Client: The site I'm interested in includes a phenylalanine, its only one near the chain's end, on a strand of antibiotic biosynthesis monooxygenase from Planctomycetia.

The target sequence is: MKINRRTLLASGTALAGLSYLGGGLQAGGAETATVPADAIILTAMVKAKTGQEEAVKKALMSMVEPTRQEPGCLCYNLHQSKSAPTNFMFYEQWASKKALDAHGKTPHMKALGGKLKGKTDKGGGVVFYELLE

My starting minibinder, 79 residues long, is: QEEEEEEEEERALEAYYQIRYFIIQYGGLDADDFSPRELELFEELLRRFEKYEEDGDEESLYLLIEAFDEFQQEVEEEQ

The two are predicted to dock like this:
């Protein structure tokens, strides 16, 4: 079980360790916007049915550019596991809770379900992270 | 206080987001992959998800999490 009522609030807990801020901006080069103190960091895994890896890859790739254009998207990278090609993972950083909430309501997010219809397997999920460095 | 309220809001956002992604992912299964019980529970999950989006309070969140937990338990038992 990925989430149950005994562990739901403990799993994926975002702690008061949101410390990915502005430090990388001290280099002064191609500066990115200062990362807010409440930046949200997560991974989202999608598991393809065996034999559907390429179709799922194409569907997930369609998310990348539109998501990167969303206000508050700081990072949105798609990965495929080398050892388990059915496993895909988005690494995501969002500037705020509002930005992440808005992302879930976008037309491209809502369209993703239809593109994945018949092509996914059970076992995907979302994990939230605290930046430790 | 303020720290407890902020931590609860973060956990609520995380739970909500995990359930949203789960709904998208499970909405990607073939209809034939759902048993009648799984479909019933998934429809209840969707209804409570919409209710939580409307109300946004602690009670609707707990009900949403309960539906999610029930659906996940059913899916795991069917595997």
């Amino acid at each position: 079980m990925k989430i149950n009522r005994r562990t739901l609030l403990a799993s994926g807990t975002a702690l008061a360790g949101l410390s990915y801020l502005g430090g990388g901006l001290q280099a002064g080069g191609a500066e990115t916007a200062t990362v807010p103190a409440d930046a949200i960091i997560l991974t989202a895994m999608v598991k393809a049915k065996t034999g559907q890896e390429e179709a799922v890859k194409k569907a997930l790739m369609s998310m990348v550019e539109p998501t990167r254009q969303e206000p508050g998207c700081l990072c949105y990278n798609l990965h495929q596991s080398k050892s388990a090609p059915t496993n895909f993972m988005f690494y995501e950083q969002w500037a705020s809770k509002k930005a992440l909430d808005a992302h879930g309501k976008t037309p491209h997010m809502k369209a993703l379900g239809g593109k994945l219809k018949g092509k996914t397997d059970k076992g995907g999920g979302v994990v939230f992270y605290e930046l430790l460095e | 206080q303020e720290e407890e309220e902020e931590e609860e809001e973060e956990r609520a956002l995380e739970a909500y987001y995990q359930i949203r992604y789960f709904i998208i992912q499970y909405g990607g299964l073939d209809a034939d992959d759902f048993s009648p019980r799984e479909l019933e529970l998934f429809e209840e999950l969707l209804r409570r998800f919409e209710k939580y989006e409307e109300d946004g309070d602690e009670e609707s969140l707990y009900l949403l999490i309960e539906a999610f937990d029930e659906f996940q338990q059913e899916v795991e038992e069917e595997q």

Consultant: That is target F128. Every structure and binding effect I describe is computed, not measured. The binder's first helix lies across target strand residues A44, V126 and F128 and helical residues including K97, L100 and M109. Its far end and the following loop meet the target's G118 to K122 loop and K49.

Client: Does E10R+Y17F+Q25R+G28A damage the interface?

Consultant: No, binding is predicted to hold, so the starting design stays. In a shifted pose, binder F17 trades target H103 and G104 for L42 and V126, and A28 reaches target L116. However, R10 loses target K97, and R25 gives up hydrogen bonds to T120 and D121. Gains and losses may cancel.

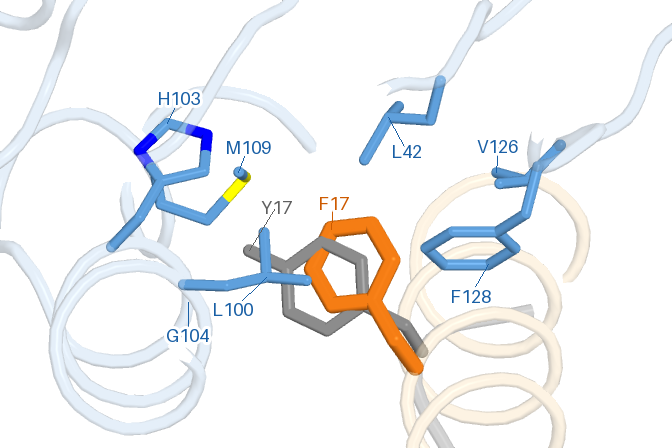
Y17F near target L42, L100, V126 and F128, with the old side chain gray, the new one orange and target residues blue. In every panel, a dashed line is a polar contact in that particular model; a bond that most other predictions lack is treated as absent in the text.

Client: Evaluate the effect of Y17I on affinity.

Consultant: Predicted affinity increases, making this the best design so far. On the first helix, isoleucine keeps tyrosine's contacts with target L100 and F128 but leaves H103 and G104. Binder Y16 now hydrogen-bonds to target G104, and E6 to K97. A compact hydrophobic side chain may let the helix settle better.

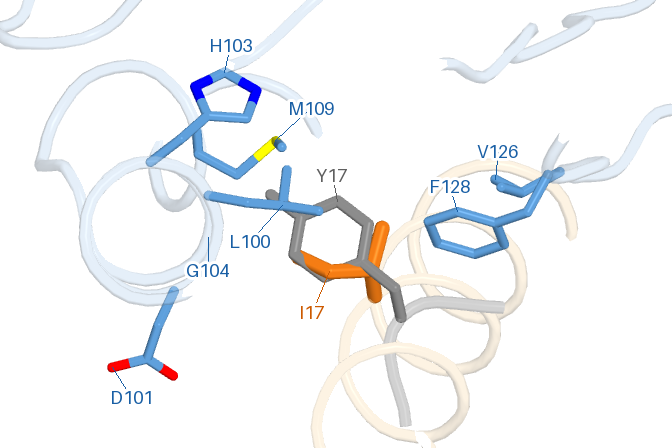
Y17I beside target L100, H103, G104 and F128.

Client: Is the D30S mutant a stronger binder?

Consultant: No, it's predicted to be weaker. D30, in the binder's loop, forms a salt bridge with target K49, whereas serine, short and uncharged, hardly reaches that lysine. The missing charge pair is the likely cost.

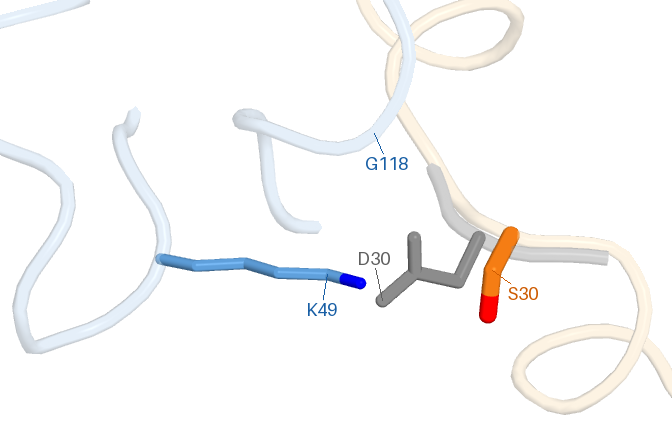
D30S with target K49 and G118.

Client: Could L29E boost binding?

Consultant: No, it likely reduces modelled binding. The loop leucine rests against target D121 and K122, its backbone hydrogen-bonding to T120. Glutamate keeps no stable contact. It may be repelled by D121, and it offers less nonpolar surface to the lysine's hydrocarbon stem.

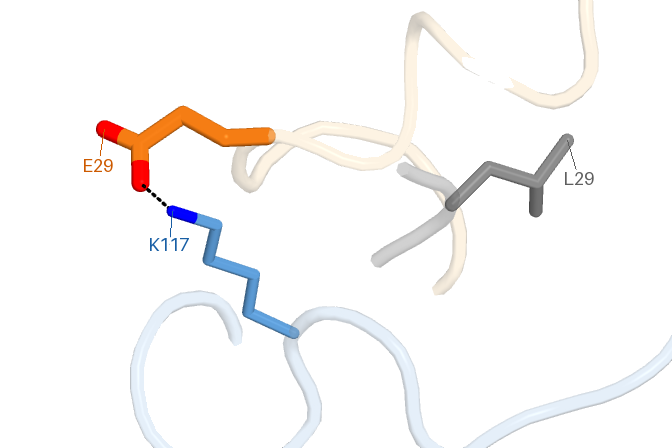
L29E near target K117, with the old binder laid onto the new pose.

Client: Is Y26Q predicted to improve on the best design so far?

Consultant: No, it's a step backward. Y26, near the end of the first helix, lies against target K122, and glutamine loses that contact. Binder L13 also leaves target L100 and D101. A flat ring probably supports the lysine better than a flexible amide does.

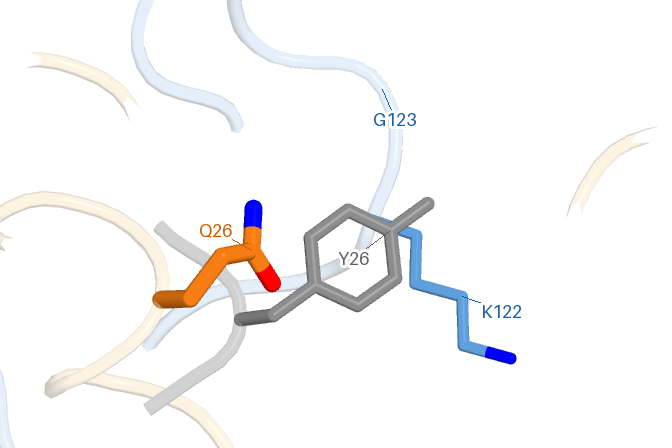
Y26Q with target K122 and G123.

Client: Does Y26E harm the interface?

Consultant: Yes, binding is expected to suffer. Glutamate could in principle pair with target K122, but it makes no lasting contact, and the pose moves. Binder R20 gains a salt bridge to target D101, evidently too little compensation. Both substitutions at 26 suggest that the ring's packing matters.

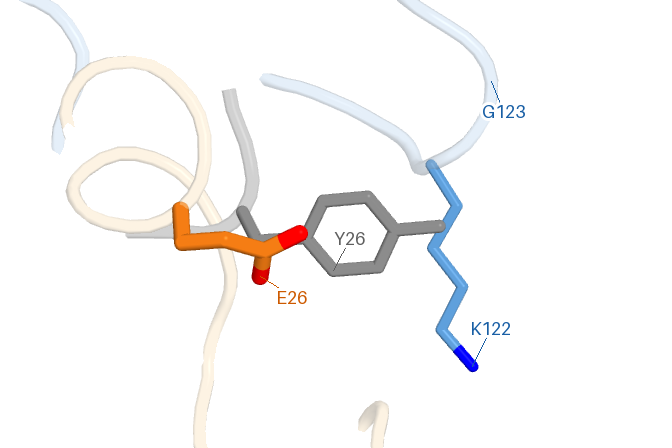
Y26E with target K122 and G123.

Client: What does E6W+L13I+Q18L+R20Y do to affinity?

Consultant: Predicted affinity decreases, and the pose shifts. Along the first helix, W6 touches target K97 but loses glutamate's salt bridge. I13 keeps only K97, dropping L100 and D101, while L18 loses F128 and just grazes V126. Y20 adds hydrogen bonds to the target backbone at M109 and K110. No single substitution can be blamed.

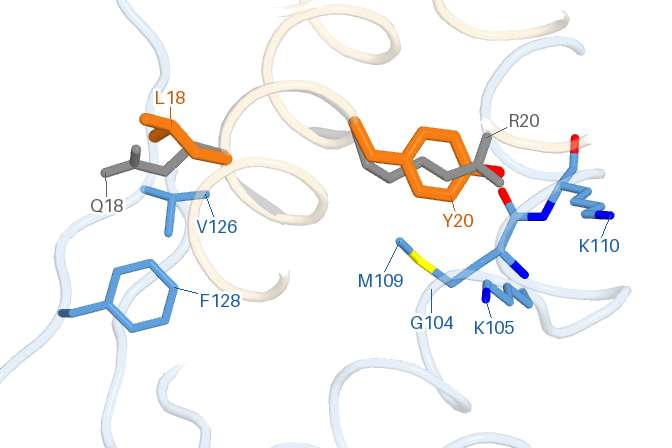
R20Y and Q18L with target G104, M109, K110, V126 and F128.

Client: Is the Y21W mutant stronger?

Consultant: Yes, it's predicted to be stronger, and we carry it forward alongside Y17I. In the middle of the interface, tyrosine touches target A44, M109 and V126 and hydrogen-bonds to E92 and H103. Tryptophan gives up those bonds but contacts A44, M45, V46, F90, L112, G125 and V126, and hydrogen-bonds to the M45 backbone. Its larger ring seems to fill this hydrophobic pocket more completely.

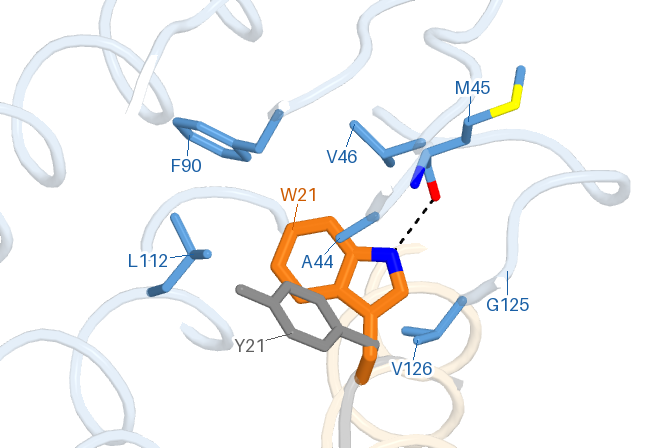
Y21W among target A44, M45, V46, F90, L112, G125 and V126.

Client: Could E10A+E14L+Y16F+L29I strengthen binding?

Consultant: No, the prediction is for reduced binding. Binder L14 adds target I40, and F16 adds G104. But A10 loses target K97, and I29 packs less widely, no longer resting on T120. Binder Q18 and Q25 also lose hydrogen bonds to the target backbone. These scattered losses may outweigh the added packing.

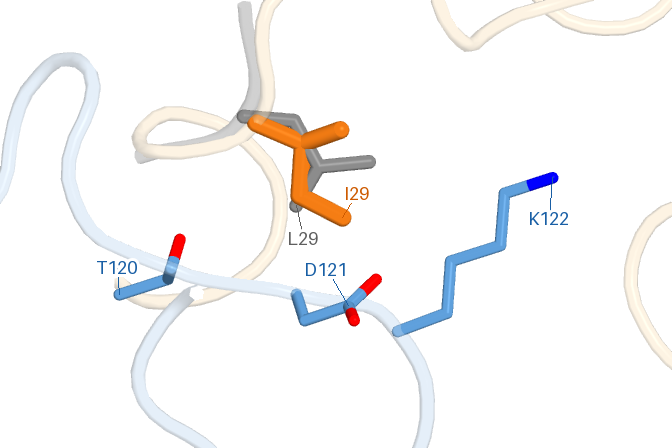
L29I with target T120, D121 and K122.

Client: Would E14G+Y16Q+R20K+W21D be an improvement?

Consultant: No, it's predicted to be a large step backward. The mutant has no reliable pose, so I can't describe new contacts. The original residues touch target F128, K105, G104 and the hydrophobic pocket. Putting a charged aspartate in that pocket is my main suspect, though glycine may also destabilize the helix, and neither is isolated.

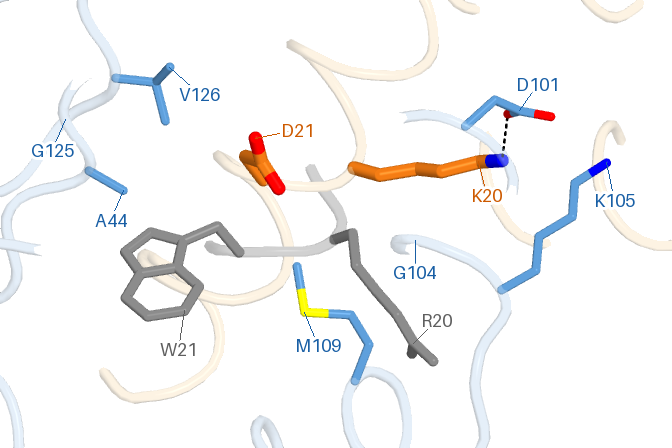
W21D and R20K with target A44, G104, M109 and V126.

Client: Does E14F damage the interface?

Consultant: No, predicted binding holds, and we keep E14. Glutamate already leans on target F128 from the first helix. Phenylalanine preserves that and adds I40, yet the extra hydrophobic contact brings no evident benefit.

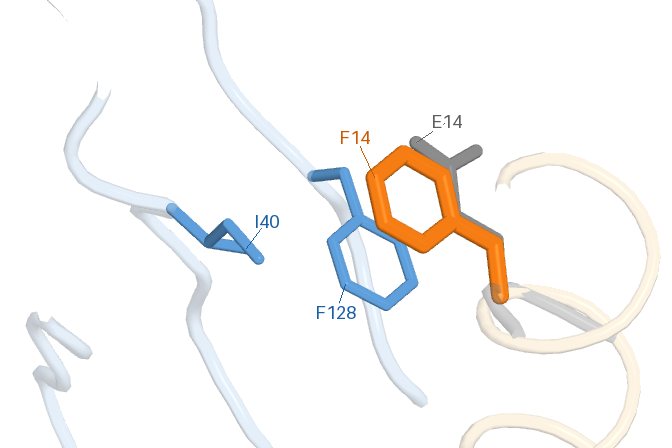
E14F with target I40 and F128.

Client: Evaluate E14P+Q18V+L29K+D30F for affinity.

Consultant: Predicted affinity falls sharply. Binder K29 and F30 both lose hold of the target, removing the contacts with T120 to K122 and the K49 salt bridge. V18 loses target F128 and its hydrogen bond to V126. P14 still touches F128, but proline tends to disrupt helices. Several causes probably add up.

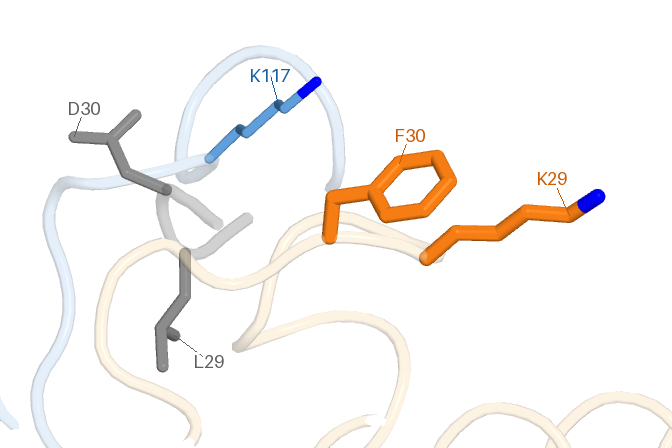
L29K and D30F near target K117, with the old binder laid onto the new pose.

Client: Does the I17R mutant bind more strongly?

Consultant: No, it's predicted to be far weaker. Arginine keeps target L100, reaches K97 and forms a salt bridge with D101, but it abandons F128. Binder L13 also loses target K97, L100 and D101. A long, charged side chain apparently suits this nonpolar patch poorly and may displace its neighbor.

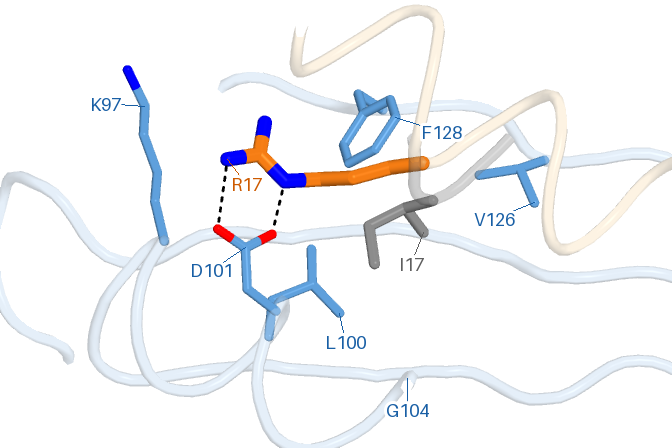
I17R with target K97, L100, D101 and F128.

Client: Could L13F boost binding?

Consultant: Yes, it likely boosts modelled binding, and it joins the best design so far. One helical turn from I17, phenylalanine keeps leucine's contacts with target K97 and L100 but drops D101. Binder R20 switches its hydrogen bonding from target G104 to the L100 and D101 backbone. The ring may cover L100 better, though the contacts alone don't settle why it helps.

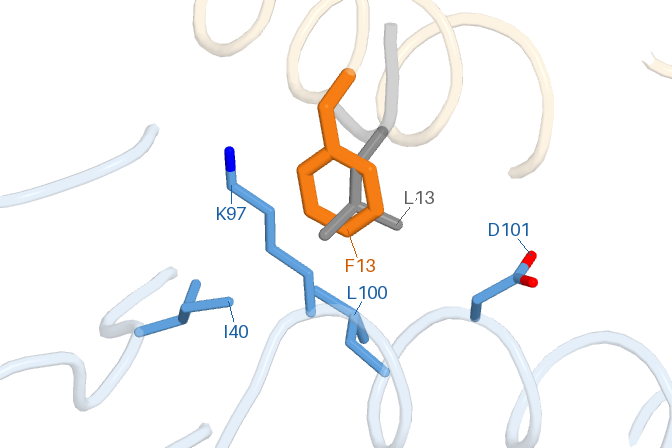
L13F with target I40, K97, L100 and D101.

Client: Is F13L+Q18R+L29V+E78Q predicted to be an improvement?

Consultant: No, a step backward. Binder L13 loses target L100, R18 touches V126 without glutamine's hydrogen bond, and V29 loses K122. Position 78, on the third helix, has no regular contact either way. Undoing the favorable L13F plausibly accounts for part of the decline.

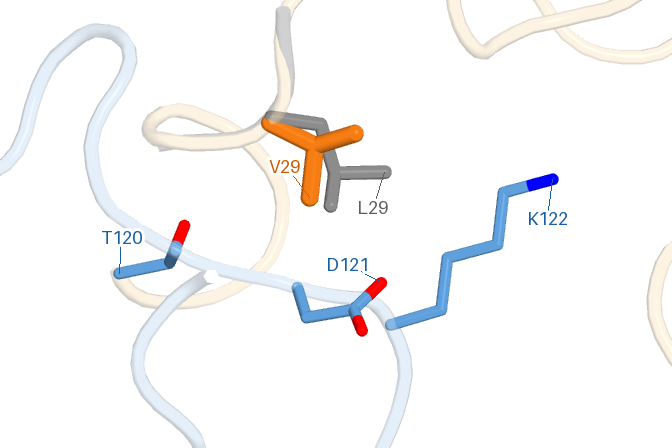
L29V, from the combined mutant, with target T120, D121 and K122.

Client: Does L29V alone hurt the interface?

Consultant: No, binding is expected to hold, and L29 stays. Like leucine, valine sits against target D121 and K122 and keeps the backbone hydrogen bond to T120. A smaller nonpolar residue seems sufficient here, which suggests the previous decline involves the other substitutions.

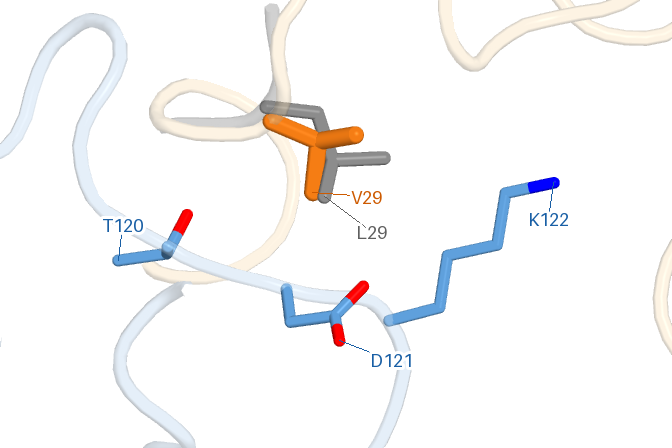
L29V alone, with target T120, D121 and K122.

Client: What effect does G28A have on affinity?

Consultant: There is no discernible predicted effect, so it isn't adopted here. At the end of the first helix, glycine hydrogen-bonds through its backbone to target G118, K119 and T120. Alanine keeps only the G118 bond, but its methyl group meets L116, and binder G27 and L29 gain backbone bonds to target K117. It looks like an even exchange.

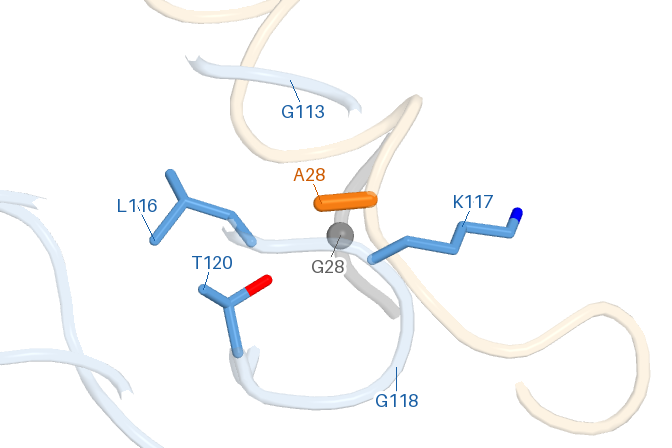
G28A with target L116, K117, G118 and T120.

Client: Is the Q1S+Q18K+Q25V+G28A mutant a stronger binder?

Consultant: Yes, it's predicted to be stronger, and all four are carried forward. Binder K18 loses the hydrogen bond to target V126 but lies across both V126 and F128. A28 packs against target L116 and T120. V25 retains only its backbone bond to T120, shedding glutamine's contacts with V46, G124 and G125. Position 1 stays away from the target. G28A is neutral alone, so the gain presumably needs another substitution, but the contacts don't reveal which.

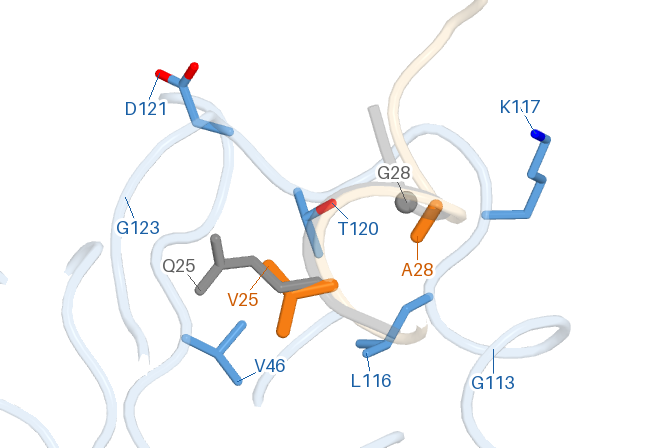
G28A and Q25V with target V46, L116, K117 and T120.

Client: Could I24A increase binding?

Consultant: No, it likely reduces modelled binding. I24, a turn beyond W21, fits against M109 and L112 on a target helix. Alanine loses both, probably because it is too short, and binder G27 loses its hydrogen bond to target K117.

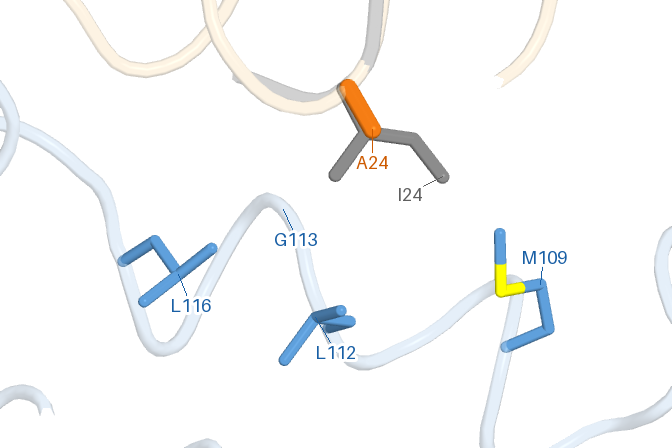
I24A with target M109, L112, G113 and L116.

Client: Which design comes out best overall?

Consultant: The one carrying Q1S+L13F+Y17I+Q18K+Y21W+Q25V+G28A. It is predicted to bind far better than the start, with a confidently modelled interface.

Its sequence is: SEEEEEEEEERAFEAYIKIRWFIIVYGALDADDFSPRELELFEELLRRFEKYEEDGDEESLYLLIEAFDEFQQEVEEEQ

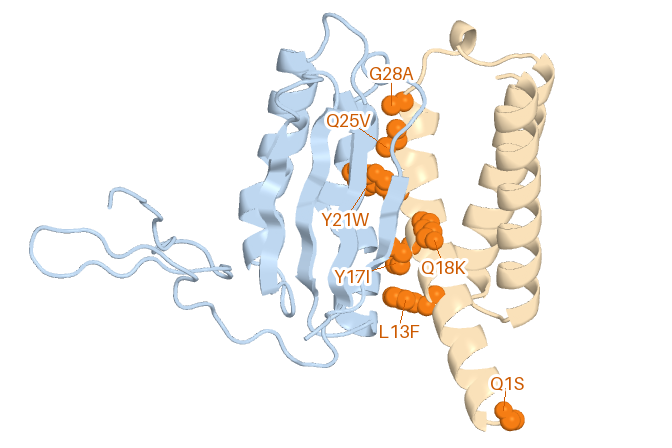
The whole final complex, with the target pale blue, the binder pale orange and side chains that differ from the start as orange spheres.

Client: So what does this target want from a binder?

Consultant: The predictions favor a hydrophobic stripe along the first helix. Tryptophan at binder position 21 fills the pocket lined by target A44, V46, F90, L112 and V126. Phenylalanine at 13 covers target K97 and L100, compact isoleucine at 17 spans L100 and F128, and isoleucine at 24 reaches M109 and L112.

Around that stripe, they favor tyrosine at binder 26 and leucine or valine at 29 against target K122, plus aspartate at 30 to pair with target K49. Position 14 accepts glutamate or phenylalanine, and 28 glycine or alanine. Lysine at 18 and valine at 25 are supported only in combination.

They disfavor arginine at 17, charge at 29 and probably 21, trimming 24 to alanine, replacing the ring at 26 with glutamine or glutamate, and removing the charge at 30. A new salt bridge appears to be a poor trade when it costs hydrophobic packing.